Mutations in a nanobody designed against a putative pre-16S rRNA nuclease

The target was a putative pre-16S rRNA nuclease from Chloroflexota.

Target sequence: MRIMGLDLGSRRIGIAIGDSITGFAFPSDVIFRKDEKADISAILSQIKKNQIGQLVIGMPISMNGKKGQQAEATLQFIDLLKKQSTIDIQTWDERLTTVEANRRLREAGSGKIQKGIEDAVAASILLQAFLDSQRSYAL

Starting nanobody, numbered sequentially rather than by an antibody scheme: QVQLVESGGGLVQPRGSLRLSCAASGFTFPIVLVSWYRQAPGKEREMVSTISFILDRTNYSDSVKGRFTISRDNAKNTVYLHMNSLKPEDTAVYYCNARSIDDGPWGQGTQVTVSS

In silico complex, binder last:
């Protein structure tokens, strides 16, 4: 069974895929956002294509208004997804993974990166943190 | 043209050792993850070991943990599977799979046979 991680940005959605067999997430794709209807349709297509059984979506947690607006936008996006799919959706606190994501991108040192690859890498780091938490607690 | 070439398989006695190689070429984007899988006759393909280049981490299935080691040589663009303390149950065709954002090809496989 496969799990999909989503990094919801204002212009792009980073996509990562992982499974319980390898225990690792990998960057898979980037959606260049158009409108909510198109974005949802693209995600549903990815879910079907990759036989995804669970979504993990990054939640930007904030103690002030701007970051609170990003969290509300994420919740609204989730509500729209739930109207069109019964897939299990989990949110994950991305505050801890954002610092790690930036560090790993700097350490990778890729000089020529296709536009959007950093979003897919961020999604994979987010999804990996979720996968690690599930293994640790189950033991 | 993306290519993965496995090598290093063969016939070995129990408790023996082998080193498998997975040489990668032709990728447009950096490889982020390489996995070794194996498939014994009449069984489903199963994961053996994985190395994540993004996370700089390795993982192993319980059946090989402590006996197998996955490693990489970036200069040669090659990933290795060092197999020690081999058992007849390790007999299978071993495949590598490499992931980049655009592609996730498989190699053709290399046979490992551990005599009983």
């Amino acid at each position: 069974m496969r799990i999909m991680g989503l990094d919801l940005g204002s212009r792009r959605i980073g996509i990562a895929i992982g499974d319980s067999i390898t225990g690792f997430a990998f960057p898979s794709d980037v959606i260049f956002r158009k409108d909510e209807k198109a974005d949802i349709s693209a995600i549903l297509s990815q879910i079907k294509k990759n036989q995804i059984g669970q979504l993990v979506i990054g939640m930007p947690i904030s103690m002030n208004g701007k970051k609170g607006q990003q969290a509300e936008a994420t919740l609204q996006f989730i509500d729209l997804l739930k109207k069109q799919s019964t897939i299990d959706i989990q949110t994950w606190d991305e505050r801890l993974t954002t610092v790690e994501a930036n560090r790993r991108l700097r350490e990778a040192g890729s000089g020529k990166i296709q536009k959007g690859i950093e979003d897919a890498v961020a999604a994979s780091i987010l999804l990996q943190a979720f996968l690690d938490s599930q293994r640790s607690y189950a033991l | 043209q993306v290519q993965l070439v496995e090598s290093g398989g063969g016939l070995v006695q129990p408790r023996g050792s082998l080193r498998l190689s997975c040489a990668a070429s032709g990728f447009t984007f950096p490889i982020v993850l390489v996995s070794w899988y194996r498939q014994a006759p009449g069984k489903e393909r199963e994961m053996v070991s994985t190395i994540s280049f993004i996370l700089d981490r390795t993982n192993y299935s319980d059946s090989v943990k402590g006996r197998f080691t996955i490693s990489r040589d970036n200069a040669k663009n090659t990933v290795y599977l060092h197999m020690n303390s081999l058992k007849p149950e390790d007999t299978a065709v071993y495949y590598c799979n490499a992931r980049s954002i655009d592609d996730g090809p498989w190699g053709q496989g290399t046979q490992v046979t551990v005599s009983s």

All structures and effects on binding were computed rather than measured, and are at best reasonable estimates.

For the binder mutations valine 32 to phenylalanine in CDR1 and arginine 99 to glutamine in CDR3, the predicted change in binding was an increase. Val32 had touched only target Pro27, whereas Phe32 also reached Leu105, Ala108, Ile117 and Val121. Gln99, like the arginine, rested against target Phe26. The larger ring plausibly filled a hydrophobic hollow, although its effect was not isolated. This variant became the reference, the best design so far.

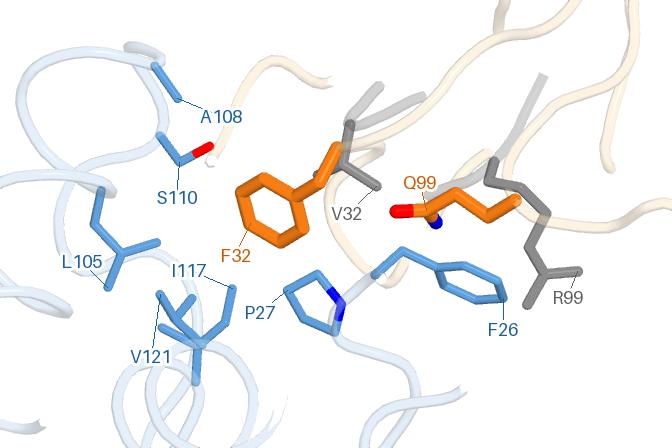
Valine 32 to phenylalanine and arginine 99 to glutamine, with old side chains gray, new ones orange, and target residues including Phe26, Pro27 and Leu105 blue. In every panel, a dashed line is a polar contact in that particular model; the discussion ignores those that don't recur across predictions.

Phenylalanine 32 to leucine, with isoleucine 101 to phenylalanine in CDR3, was predicted to leave the nanobody binding far less tightly. Ile101 had lain against target Asp19, Ile21 and Thr22. The variant could not be placed reliably, so its contacts were unknown, but leucine may have been a poor substitute for the ring at 32.

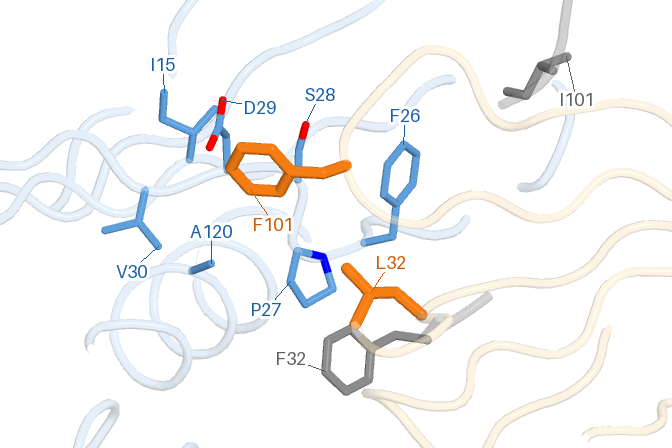
Isoleucine 101 to phenylalanine and phenylalanine 32 to leucine, overlaid on the reference pose near target Phe26, Pro27 and Val30.

A variant combining phenylalanine 32 to isoleucine with leucine 55 to isoleucine in CDR2 was modelled as a much weaker binder. Leu55 had contacted target Phe24 and Gln128, and its backbone had hydrogen-bonded to target Arg104. No dependable pose emerged, suggesting that hydrophobicity alone was insufficient at one or both positions.

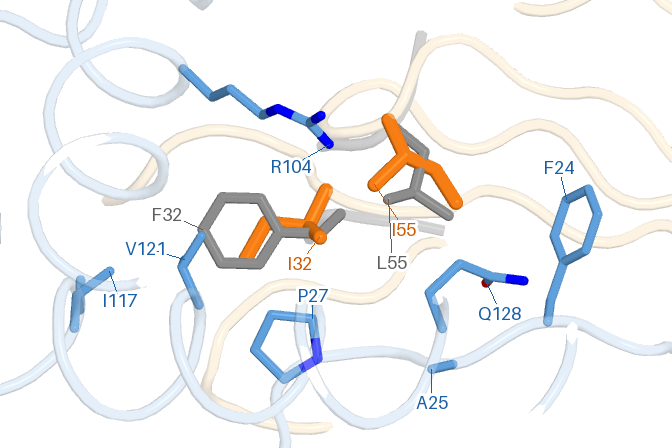
Phenylalanine 32 to isoleucine and leucine 55 to isoleucine, with target Phe24, Pro27, Arg104 and Gln128.

The variant carrying proline 30 to histidine in CDR1 and isoleucine 54 to tyrosine in CDR2 looked, in prediction, like a far worse binder than the reference. Pro30 had touched target Ile117, while Ile54 had met target Val121 and Arg104, forming a backbone hydrogen bond to the latter. The bulkier replacements may have crowded this surface, but their placement was uncertain.

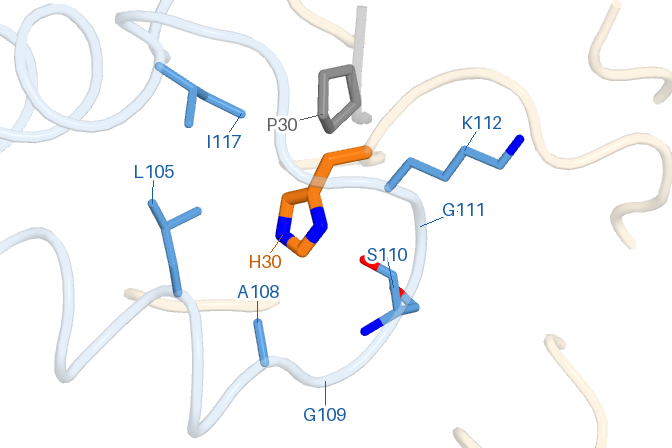
Proline 30 to histidine, beside target Gly109 to Lys112 and Ile117.

Judged against the reference, a variant with phenylalanine 32 to arginine, leucine 55 to glycine and, in CDR3, aspartate 103 to glutamate had a much looser predicted hold. Asp103 had formed a salt bridge with target Arg2, whose fate was unclear without a trustworthy pose. Placing a charge among hydrophobic residues and removing the side chain at 55 could both have been costly.

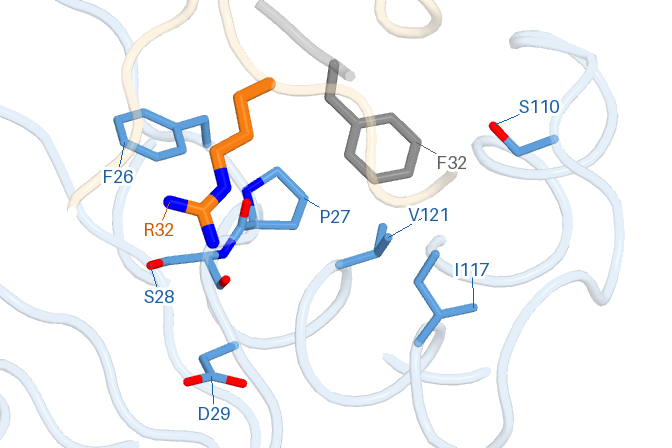
Phenylalanine 32 to arginine, overlaid on the reference pose near target Pro27, Ile117 and Val121.

With phenylalanine 32 to isoleucine and arginine 57 to methionine in CDR2, the modelled complex weakened greatly. Arg57 had lain against target Phe24 and paired with target Asp132. The new arrangement was unresolved, but neutral methionine could not have kept that salt bridge, and the ring at 32 was again absent.

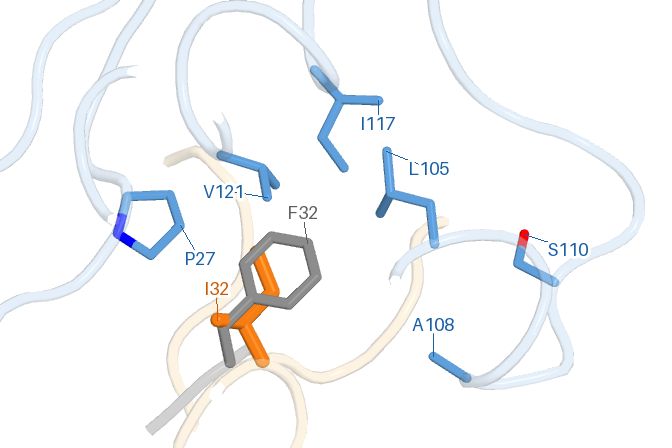
Phenylalanine 32 to isoleucine, among target Pro27, Leu105, Ala108, Ile117 and Val121.

For three CDR3 mutations, isoleucine 101 to phenylalanine, aspartate 102 to glutamate and glycine 104 to tyrosine, computed binding increased. Position 101 left target Asp19, Ile21 and Thr22 for the strand from Pro27 to Val30 and the helical Ile117 and Ala120. Asp102 had grazed target Arg2, and neither Glu102 nor Tyr104 made a persistent contact. A broad ring spanning strand and helix was thus the likeliest explanation, and the earlier result with Phe101 may have reflected the accompanying Leu32. All three mutations entered the reference.

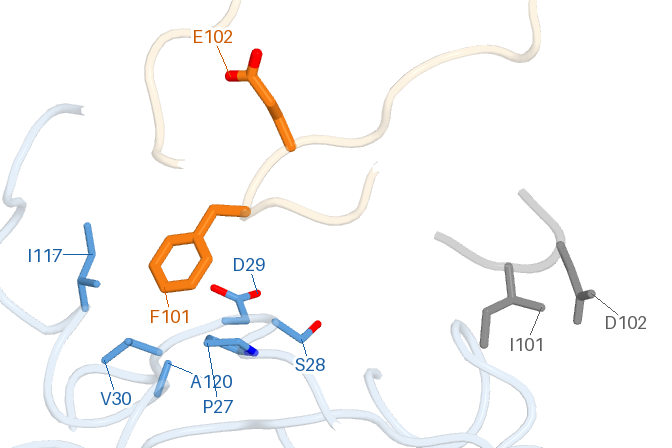
Isoleucine 101 to phenylalanine and aspartate 102 to glutamate, with the previous binder overlaid on the new pose near target Pro27 to Val30, Ile117 and Ala120.

Threonine 58 to leucine in CDR2, with glutamine 99 to tryptophan, was expected to leave the nanobody bound much less tightly. Thr58 had only brushed target Phe24, while Gln99 had rested on target Phe26. Tryptophan may have been too large there, though no reliable structure was available to show it.

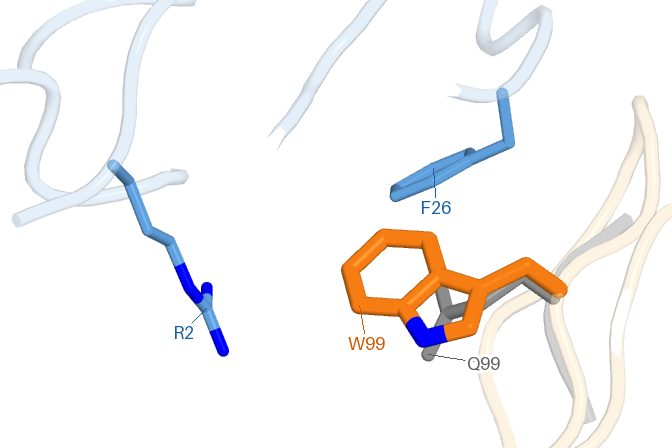
Glutamine 99 to tryptophan, with target Arg2 and Phe26.

The variant pairing threonine 58 to valine with phenylalanine 101 to glutamine was a far weaker predicted binder. Position 58 remained marginal to the interface. Gln101 hydrogen-bonded to target Gln114 and still touched Ile117, but lost the target strand and Ala120. The polar bond apparently did not compensate for the lost packing.

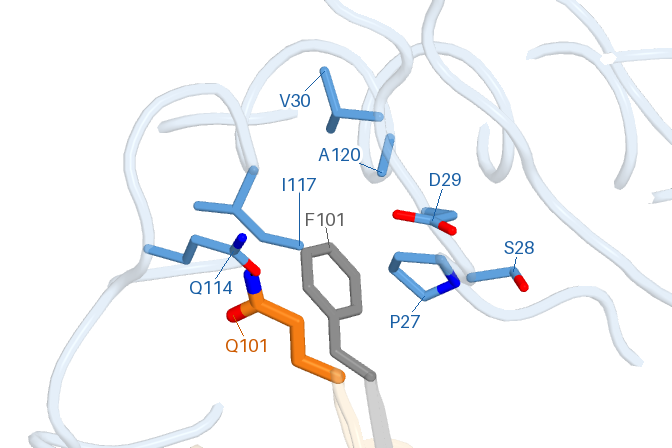
Phenylalanine 101 to glutamine, with target Pro27 to Val30, Gln114 and Ile117.

With serine 100 to threonine in CDR3 and phenylalanine 101 to valine, the modelled nanobody looked like a much worse binder. Thr100, like serine, scarcely reached target Pro27. Val101 retained only target Ile117, presumably because it was too short to bridge helix and strand.

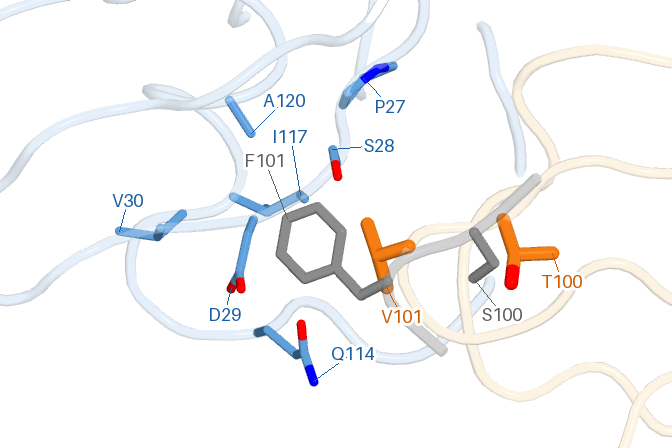
Phenylalanine 101 to valine and serine 100 to threonine, with target Pro27, Ile117 and Ala120.

Relative to the reference, phenylalanine 32 to glutamine with phenylalanine 101 to leucine gave a far looser computed hold. Phe32 had touched only target Pro27 in this reference, and Gln32 met target Phe26 instead. Leu101 merely skimmed target Pro27 and Ser28. The binder shifted, separating its Phe29 from target Gln114 and its Ile54 from target Val121, which suggested that one or both rings had helped set its orientation.

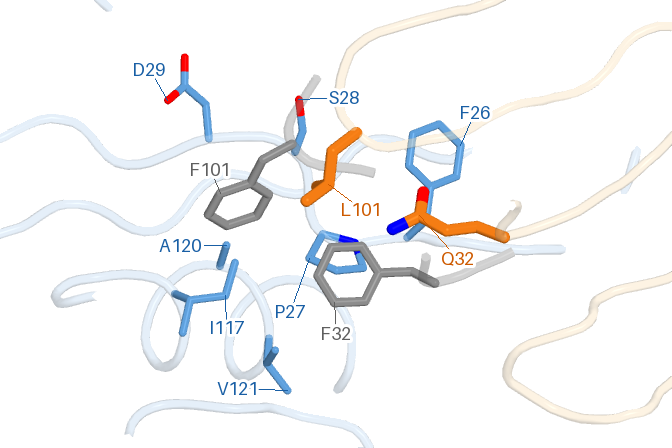
Phenylalanine 101 to leucine and phenylalanine 32 to glutamine, with target Phe26, Pro27, Ser28 and Ile117.

On mutation of phenylalanine 32 to methionine, threonine 50 to phenylalanine in CDR2 and phenylalanine 101 to serine, the predicted complex weakened sharply. Both rings beside target Pro27 were removed, and bulk was added where Thr50 had met target Phe24. No credible pose was obtained, and these effects could not be separated.

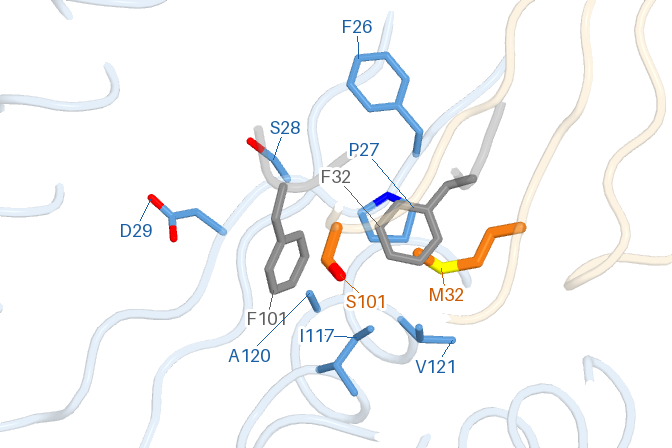
Phenylalanine 101 to serine and phenylalanine 32 to methionine, with target Pro27, Ile117, Ala120 and Val121.

For phenylalanine 32 to leucine with serine 100 to asparagine, the predicted change in binding was a large decrease. Leu32 still touched target Pro27, whereas Asn100 lost serine's faint contact with it. Binder Leu33 lost target Phe26, and binder Pro30 gained target Ser110. These modest changes did not explain so large an effect.

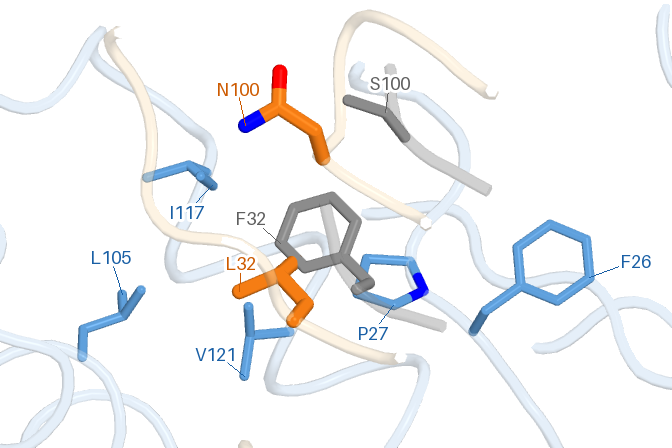
Phenylalanine 32 to leucine and serine 100 to asparagine, with target Phe26, Pro27 and Leu105.

Leucine 55 to phenylalanine with glutamine 99 to valine was predicted to leave the nanobody binding more tightly. Leu55 had contacted target Phe24 and Gln128; Phe55 gave up the former and lay against the helical Arg104, Ser124, Ile125 and Gln128, a surface that may have suited a broad ring. Val99 kept the contact with target Phe26. Binder Phe29 gained target Lys112, while binder Ile54 lost target Val121. Both mutations were carried forward.

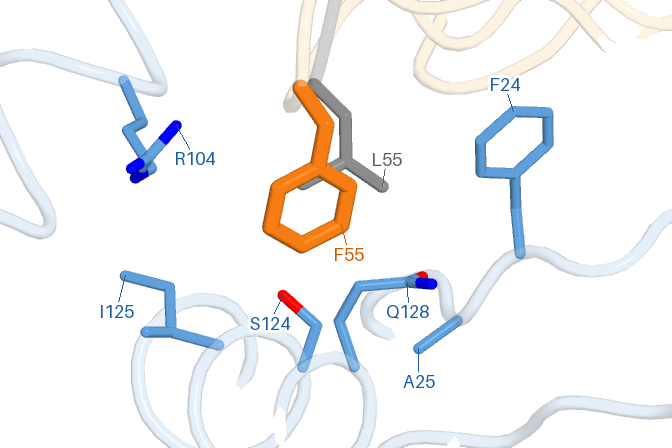
Leucine 55 to phenylalanine, with target Phe24, Arg104, Ser124, Ile125 and Gln128.

A variant with phenylalanine 32 to valine and serine 52 to asparagine in CDR2 was computed to be a much weaker binder than this reference. Phe32 had contacted target Pro27 and Leu105, and Ser52 had sat against target Phe24. The new pose was uncertain, but loss of the ring or crowding by asparagine could have contributed.

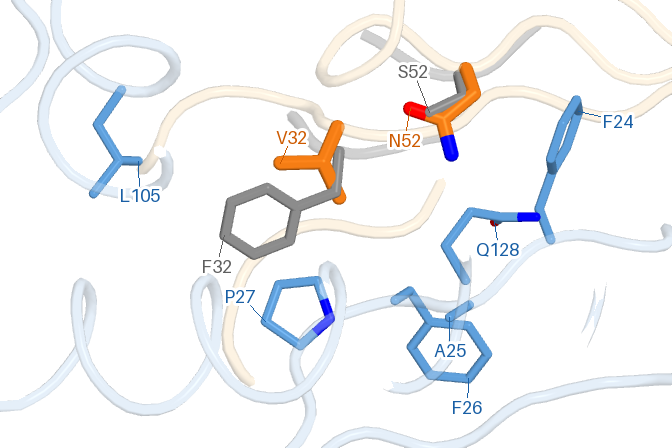
Phenylalanine 32 to valine and serine 52 to asparagine, with target Phe24, Pro27 and Leu105.

The best design overall differed from the start by Phe32, Phe55, Val99, Phe101, Glu102 and Tyr104. It was predicted to bind far better, through a confidently modelled interface.

Final sequence: QVQLVESGGGLVQPRGSLRLSCAASGFTFPIFLVSWYRQAPGKEREMVSTISFIFDRTNYSDSVKGRFTISRDNAKNTVYLHMNSLKPEDTAVYYCNAVSFEDYPWGQGTQVTVSS

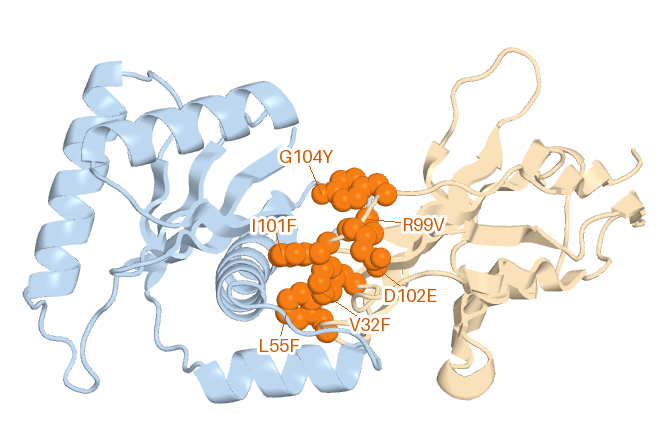
The final complex, with the target pale blue, the binder pale orange and side chains differing from the start as orange spheres.

Overall, the predictions favored aromatic side chains at three binder positions: Phe32 against target Pro27 and Leu105, Phe101 between the target's Pro27 to Asp29 strand and its Ile117 and Ala120, and Phe55 against target Arg104, Ser124, Ile125 and Gln128. Target Phe26 was covered by binder Leu33, the compact Val99 and, in the final model, Tyr104. Around target Phe24, the favored designs kept the small Thr50 and Ser52, along with Arg57, salt-bridged to target Asp132, and Asn59, hydrogen-bonded to the backbone of target Thr22. The backbone of binder Ile54 bonded to target Arg104. The predictions disfavored every variant that replaced Phe32 or Phe101 with an aliphatic or polar residue, as well as those introducing aromatic bulk at 30, 50, 54 or 99. Because mutations always came in combination, these preferences for individual positions remained inferences.